# A nanobody against an acidic loop of an Entomomonas protein

A glutamate, set beside a methionine in a short loop between helices, marked the centre of this site. It belonged to an Entomomonas protein annotated as the N-methyl-D-aspartate receptor NMDAR2C subunit, possibly a single domain of it. All structures and outcomes below came from computer modelling of the interface, and none was measured.

Target sequence: MNLQTRWLNSCQQLGVSPDQTIFIKLVNYYSQPDRHYHTLQYLQECFCYFDLVKDQAEMSPIIEMALWFHDAIYNVRGHNNEQLSAQWAAECLQSLKVAQSIIDEVQQLILVTDHQTIPKTIDEKIIVDIDLAILGATPQRYAEYEQQIRKEYSWVPYFLYKKKRKDVLKSFIKRPTIYQTAKLFNLLEQQARDNLNRII

Starting nanobody: QVQLVESGGGLVQPGRSLRLSCAASGYPVQYYRMAWYRQAPGKQRELVASIRSSGSTDYADSVKGRFTISRDNGKNTVYLQMNSLKPEDTAVYYCNVGNSNYWGQGTQVTVSS

Modelled complex:
Amino acid sequence: MNLQTRWLNSCQQLGVSPDQTIFIKLVNYYSQPDRHYHTLQYLQECFCYFDLVKDQAEMSPIIEMALWFHDAIYNVRGHNNEQLSAQWAAECLQSLKVAQSIIDEVQQLILVTDHQTIPKTIDEKIIVDIDLAILGATPQRYAEYEQQIRKEYSWVPYFLYKKKRKDVLKSFIKRPTIYQTAKLFNLLEQQARDNLNRII
Amino acid sequence: QVQLVESGGGLVQPGRSLRLSCAASGYPVQYYRMAWYRQAPGKQRELVASIRSSGSTDYADSVKGRFTISRDNGKNTVYLQMNSLKPEDTAVYYCNVGNSNYWGQGTQVTVSS
Repeated sequence: MNLQTRWLNSCQQLGVSPDQTIFIKLVNYYSQPDRHYHTLQYLQECFCYFDLVKDQAEMSPIIEMALWFHDAIYNVRGHNNEQLSAQWAAECLQSLKVAQSIIDEVQQLILVTDHQTIPKTIDEKIIVDIDLAILGATPQRYAEYEQQIRKEYSWVPYFLYKKKRKDVLKSFIKRPTIYQTAKLFNLLEQQARDNLNRII
Repeated sequence: QVQLVESGGGLVQPGRSLRLSCAASGYPVQYYRMAWYRQAPGKQRELVASIRSSGSTDYADSVKGRFTISRDNGKNTVYLQMNSLKPEDTAVYYCNVGNSNYWGQGTQVTVSS
């Protein structure tokens, strides 16, 4: 399913009329020239993983909408991308006349993708697992992902980047489990640990 | 605005049936986990039945075989068919979306001779 059709369906699932202007802005954000991993391909991959676990969701349309927005504002030199993305999502959803309680839930799901907060609800665990799903990709896709991330951080000197990257990857291996949902754990956990152990 | 409105409660004799309705606005029910809860006086609210977007259903042990959750996506309404009612089923019944903390007024079911 292409992203245009997906956007129409995502809006229908929320019970609102789609806005083509918002879709064009989303496409523009994920098409920025300094994006190498956080692109439209990344967004499609997130939806593919979500479709595998969707029946476990409590509020599937809310996760769907959070996925659209969660990396829409992505500045590699910034430190509040999730907060800015959540705020922009709220503005867009308000313009679509989405109820405030639903907007608050979308914002909470976006904010939990900062990985500073332990996900508490099943829906929070789902979106966090999707955000980390790339770690458990095939070895070929994982290697491609590592190159794409390096390009996004090309402004960082190689030695510093390599050290900081290893620290981040070690933080995932140290966890008792990388994935919190049974379905993504069973699908991805071992491959993710193999991928990360190969690099560190 | 989003709203869940429960109806269909009443006073009935043991062994009779009732059908509860939950009219939803702002939540297309086919895409959310929908559930019925009940709360008897002095007790905690308990899950009675749920239906997922896939159509999968779950029931509390105390109501299995007697209660059926269903939905009508065209009417955006969730139902609880309650058969073989017992005095122990007496409670306020609440509809819930997505295991949220949002609760409406509910509908009273009283099973008494």

Residues were numbered sequentially along each chain, without an antibody numbering scheme. Every substitution was in the nanobody, and each trial was compared with the baseline, the best design up to that point.

## The Glu58 loop and its neighbours

Trial 1 combined G26K, R33H and N99I. Gly26 had grazed target Leu14 and Ile102, while Arg33 and Asn99 lay against target Glu58, Arg33 also through a backbone-to-backbone hydrogen bond. The variant was predicted to bind far more weakly. It could not be placed reliably on the target, leaving the cause unresolved.

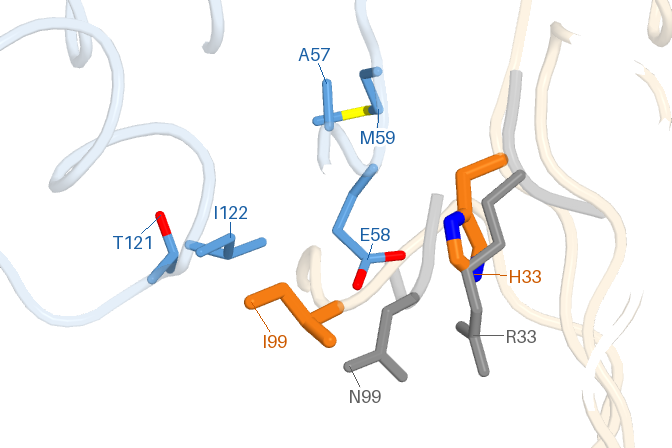
R33H and N99I near target Ala57, Glu58 and Met59, with old side chains gray, new ones orange and target residues blue. Dashes in these pictures mark polar contacts in a single prediction; some don't hold up in repeat predictions, and the text doesn't count them.

Trial 2 made S53Q in CDR2, where the serine had no lasting contact. This design was expected to be a stronger binder and became the baseline. Gln53 hydrogen-bonded to the backbone of target Lys54 and to Ser60, and used its own backbone to bond with target Asp55. The longer side chain probably reached partners that serine could not.

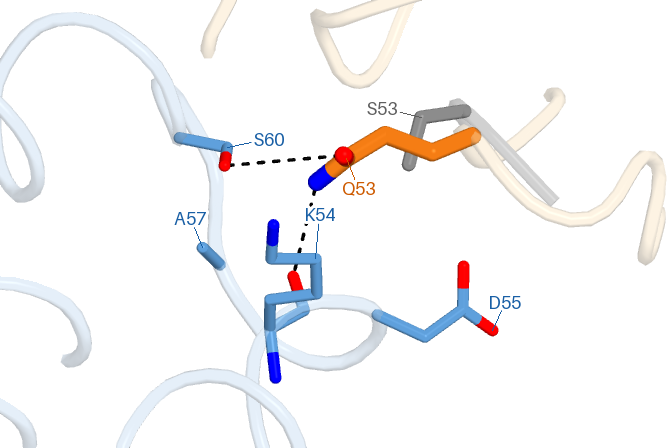
S53Q beside target Lys54, Asp55, Ala57 and Ser60.

Trial 3 brought together Y32F, S54T and V97I. Tyr32 had rested on target Met59 and Pro61, Ser54 had hydrogen-bonded to target Asp55, and Val97 had brushed Met59. Much weaker binding was predicted. Phe32 and Ile97 kept their predecessors' contacts, but Thr54 only leaned on Asp55, and the bonds from Arg52 to Asp55 and from Gln53 to Ser60 disappeared. Disruption of this polar network plausibly outweighed small gains elsewhere.

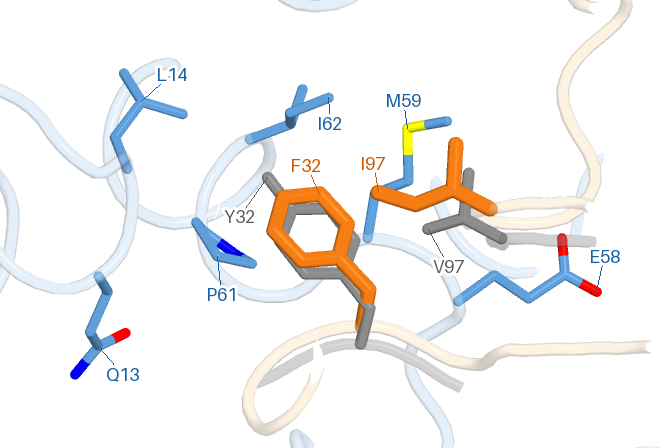
Y32F and V97I near target Glu58, Met59, Pro61 and Ile62.

Trial 4 introduced P28I, Q53E and Y102N. Pro28 had touched target Leu14, Gln53 had made the bonds just described, and the nanobody's Tyr102 had no steady partner. The design was predicted to bind more tightly, and all three substitutions were carried forward. Ile28 settled against target Gly15, Asn102 stayed clear of the target, and Arg52 bonded to the backbone of target Ala57. Glu53 lost the glutamine's hydrogen bonds, so the gain may have arisen elsewhere, though no substitution was isolated.

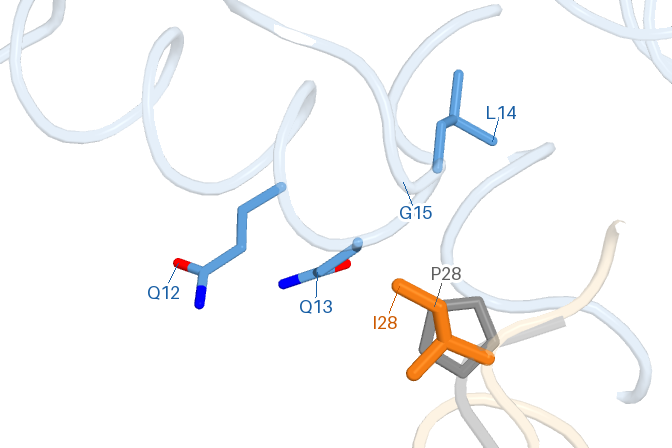
P28I beside target Gln12, Gln13, Leu14 and Gly15.

## CDR3 and the surface around Met59

Trial 5 tested G98Y, at a glycine that had skimmed target Glu58 and Met59. A weaker binder was expected. Tyr98 lay against Glu58 and Val97 closed on Met59, but Ser54 lost its bonds to target Asp55, and Arg52 its bond to Ala57. The bulky ring may have shifted the nanobody enough to loosen CDR2.

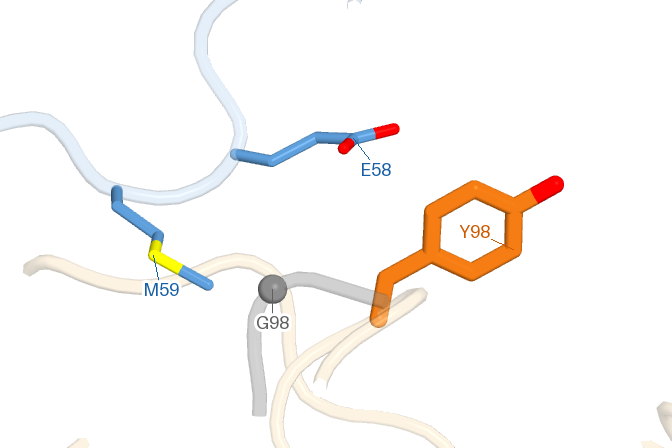
G98Y next to target Glu58 and Met59.

Trial 6 made R33L, E53Q and S100R. Arg33 by now had a salt bridge to target Glu58 as well as its backbone bond. Glu53 had only grazed target Lys54, Asp55 and Ser60, and Ser100 had brushed Met59. Tighter binding was predicted, and this became the baseline.

Arg100 formed salt bridges with target Glu58, Glu105 and Asp123 and lay along Met59. Leu33 kept the backbone bond, Gln53 regained its bond to Ser60, and Val97 pressed against Met59, although Arg52 gave up bonds to target Gln56 and Ala57. Arginine's long stem and charged tip suited a methionine beside carboxylates, making it a likely, though not isolated, contributor.

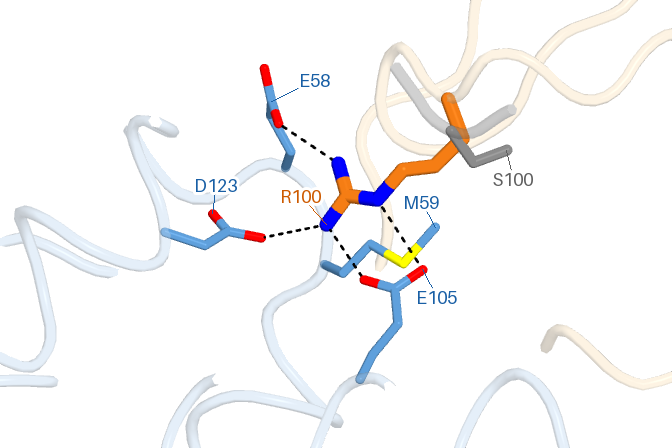
S100R among target Glu58, Met59, Glu105 and Asp123.

Trial 7 combined L33Y, S56R and N99P. Leu33 had been bonded to target Glu58, which Asn99 touched lightly, and Ser56 had just reached target Asp55. The variant was predicted to bind more weakly. The new residues made much the same contacts, while Arg100 no longer rested against target Glu105. Proline may have constrained the loop next to that arginine.

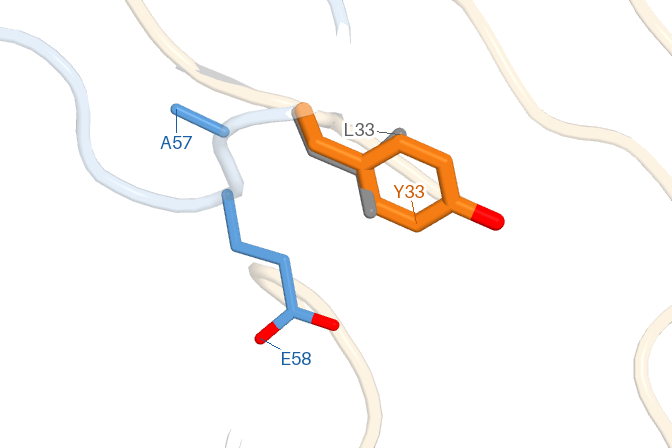
L33Y beside target Ala57 and Glu58.

## CDR1 and the contacts that flank it

Trial 8 made G26M, Y32L and G98A. Gly26 had skimmed target Ile102, Tyr32 had covered target Met59 and Pro61, and Gly98 had grazed Glu58 and Met59. The result was expected to be a far weaker binder. Ala98 met the target loop more closely, but Met26 found no partner and Leu32 lost Pro61. Val2 and Tyr27 left Ile102, and Ile28 left Gly15, suggesting that this edge of the interface had lifted.

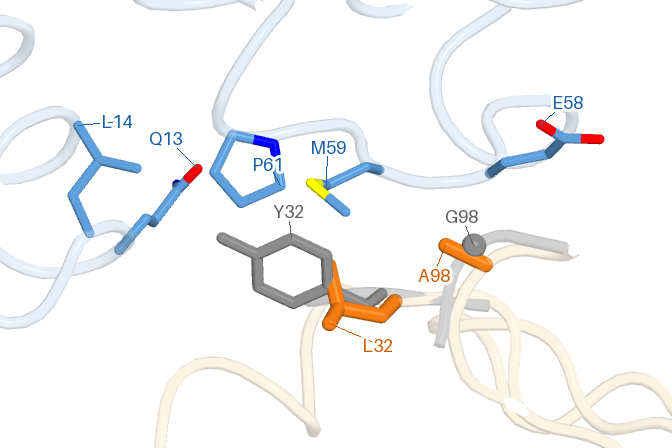
Y32L and G98A near target Glu58, Met59 and Pro61.

Trial 9 paired Y32F with S56K and R100T. Tyr32 had lain on target Met59 and Pro61, Ser56 near Asp55, and Arg100 among the target's carboxylates. Binding was predicted to be weaker. Phe32 kept its contacts and added target Ile62, while Lys56 made none. Thr100 retained Met59 but could not form salt bridges, the likeliest cost.

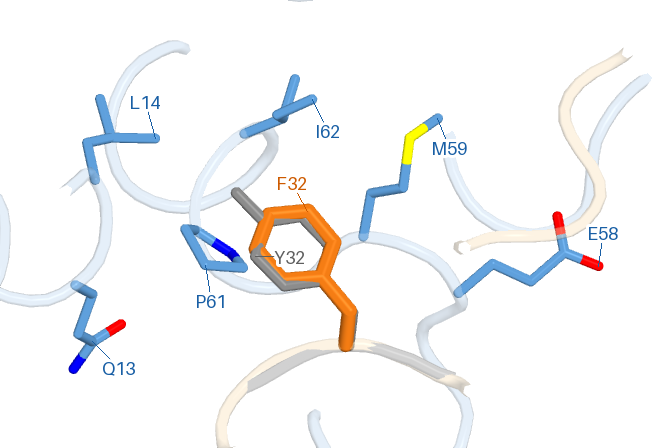
Y32F near target Met59, Pro61 and Ile62.

Trial 10 rewrote CDR1 with Y27L, I28H and Y31D. Tyr27 had contacted target Ile102, Ile28 target Gly15, and Tyr31 target Gln13 and Pro61. Far weaker binding was predicted, with no trustworthy model of the complex. Losing both aromatic rings and adding a negative charge near an acidic site were possible reasons.

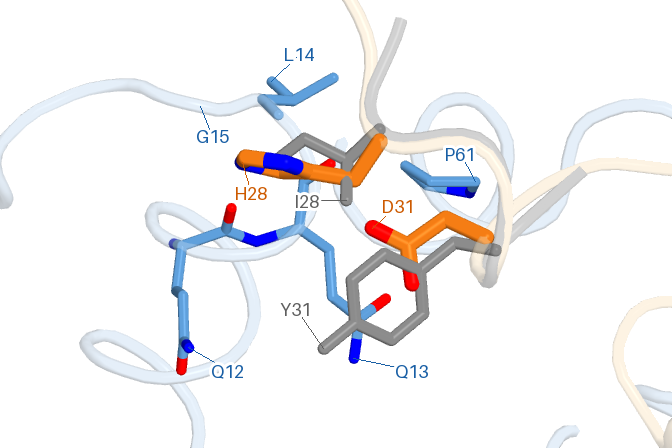
Y31D and I28H, laid onto the earlier design's pose, near target Gln13, Leu14, Gly15 and Pro61.

Trial 11 tried I28L alone, replacing the isoleucine against target Gly15. The design was predicted to bind about as tightly as the baseline, which was retained. Leu28 touched target Gln13 instead, so this edge apparently accepted either branched shape.

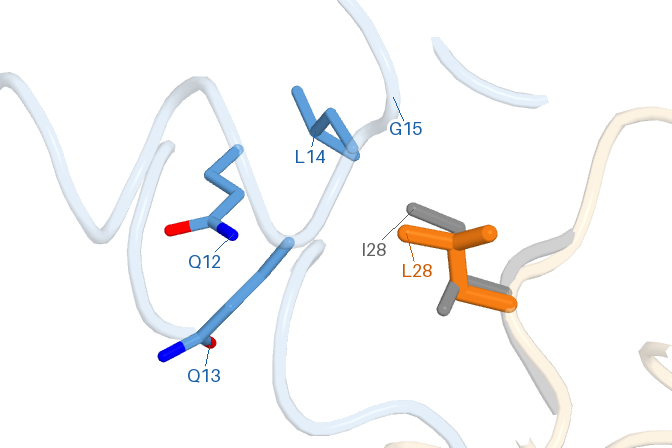
I28L beside target Gln12, Gln13, Leu14 and Gly15.

Trial 12 joined Y31F, L33Y and N99D. Tyr31 had rested on target Gln13 and Pro61, Leu33 had been bonded to target Glu58, and Asn99 had brushed that glutamate. A weaker binder was expected. Phe31 and Tyr33 preserved their contacts, but Asp99 had no partner and Tyr27 slipped off target Ile102. Repulsion between Asp99 and Glu58 was possible, although Tyr33, shared with trial 7, could also have contributed.

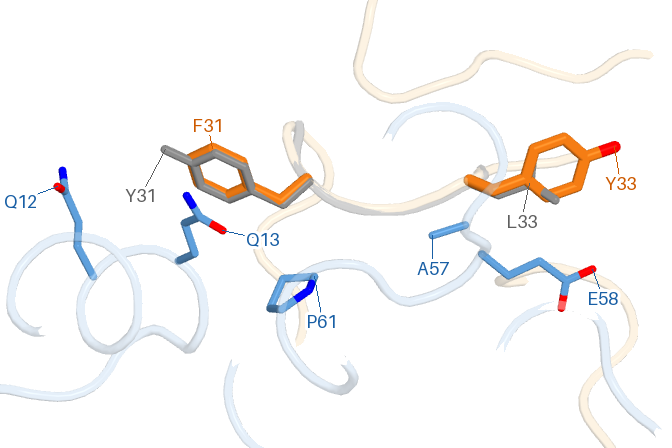
Y31F and L33Y near target Gln13, Ala57, Glu58 and Pro61.

## The Met59, Ile102 and Asp55 contacts

Trial 13 made V97D, at the valine against target Met59. The variant was predicted to bind much more weakly. Asp97 made only glancing contact with Glu58 and Met59, Arg100 left Met59, and Tyr27 and Ile28 lost their partners. A carboxylate probably fitted poorly between a nonpolar side chain and another acid, and a new bond from Asn99 to target Glu105 did not compensate.

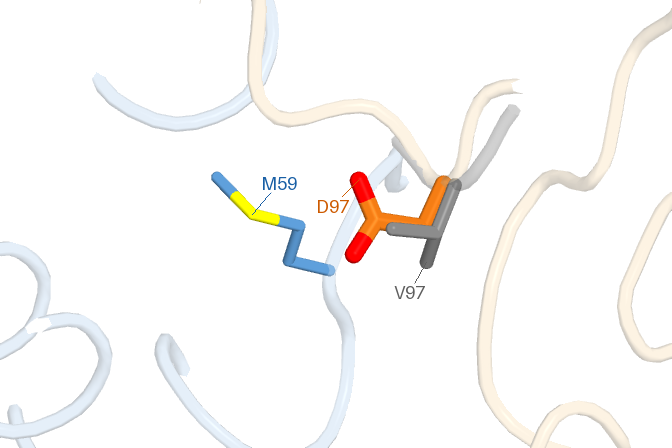
V97D next to target Met59.

Trial 14 applied Y27E to the tyrosine resting on target Ile102. This was expected to be a far weaker binder. Glu27 had no steady contact, and Val2, Ile28 and Val97 also lost theirs, despite new hydrogen bonds from Tyr31 and Asn99. The ring had probably anchored this side through nonpolar contact that glutamate could not supply.

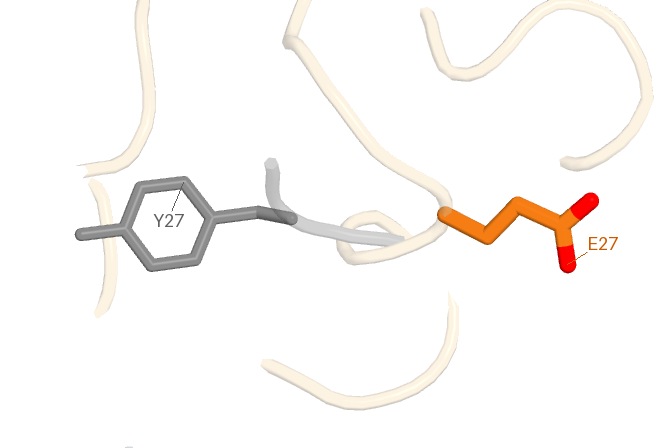
Y27E, with the old binder laid onto the new pose and no target residue close enough to be drawn.

Trial 15 made N99G, removing a side chain that had just reached target Glu58. Predicted binding was essentially unchanged, and the baseline stood. Gly99 made no lasting contact, suggesting that the asparagine had contributed little.

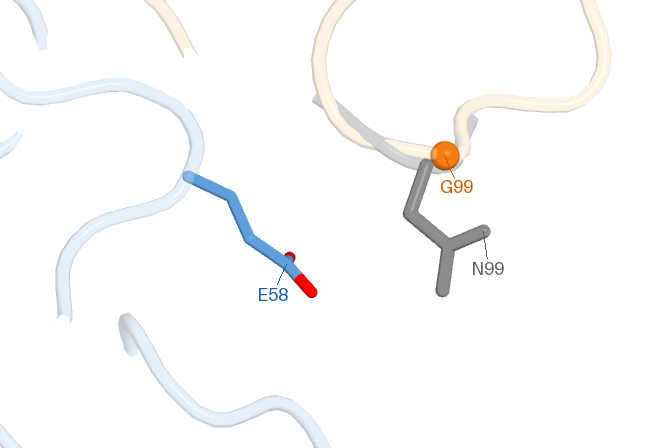
N99G near target Glu58.

Trial 16 combined Y31M, S54R and R100H. Tyr31 had touched target Gln13 and Pro61, Ser54 had hydrogen-bonded to target Asp55, and Arg100 had held the salt bridges. The design was predicted to bind far more weakly and yielded no dependable pose. Histidine, shorter and mostly uncharged, was unlikely to replace arginine, but any of the three could have been responsible.

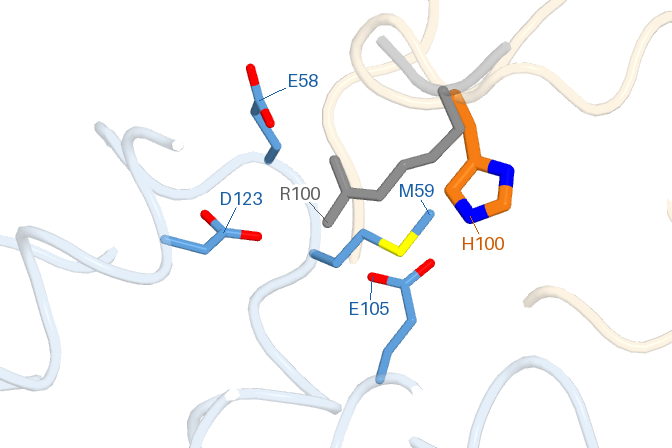
R100H, laid onto the earlier design's pose, among target Glu58, Met59, Glu105 and Asp123.

Trial 17 introduced G26D, Y27K and S54W. Gly26 and Tyr27 had bordered target Ile102, and Ser54 had been bonded to target Asp55. A much weaker binder was expected, and its placement was uncertain. Charges beside Ile102 or tryptophan's bulk at Asp55 might have been to blame.

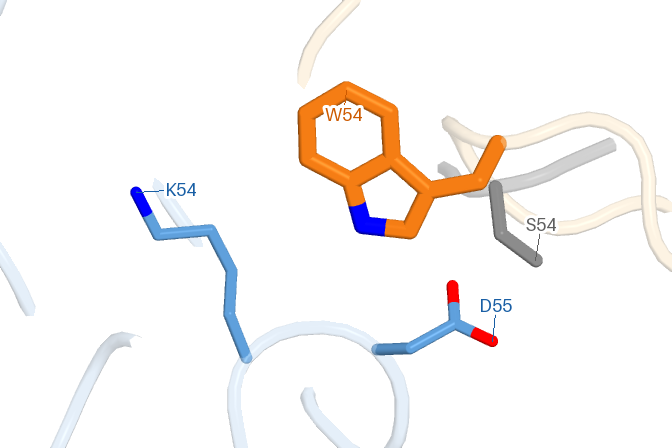
S54W, laid onto the earlier design's pose, beside target Lys54 and Asp55.

## The whole interface

The best design was that of trial 6, which differed from the start by P28I, R33L, S53Q, S100R and Y102N. It was predicted to bind far more tightly than the starting nanobody, with a confidently modelled interface.

Final nanobody: QVQLVESGGGLVQPGRSLRLSCAASGYIVQYYLMAWYRQAPGKQRELVASIRQSGSTDYADSVKGRFTISRDNGKNTVYLQMNSLKPEDTAVYYCNVGNRNNWGQGTQVTVSS

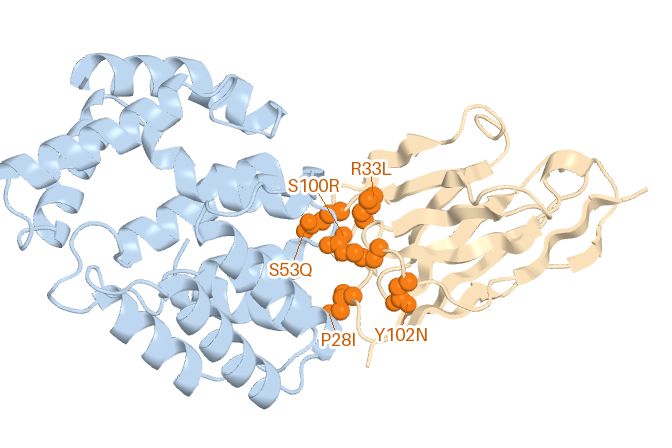
The final complex, with the target pale blue, the nanobody pale orange and side chains that differ from the start as orange spheres.

The predictions favored a binder that met the acidic surface with polar groups and covered the nonpolar patches beside it. Arginine at position 100 suited target Glu58, Glu105 and Asp123. Glutamine at 53 reached target Ser60, and a small serine at 54 joined Arg52 in bonding to target Asp55. Position 33 held Glu58 through its backbone, which leucine preserved.

For nonpolar contact, the models favored valine at 97 against target Met59, tyrosine at 27 against target Ile102, and the tyrosines at 31 and 32 around target Pro61, although those two were never changed alone. Position 28 accepted isoleucine or leucine, and position 99 asparagine or glycine. The clearest things to avoid were acidic residues at 27 and 97 and a bulky ring at 98. Replacing Ser54 or Arg100 also went with weaker predicted binding, though only ever alongside other substitutions.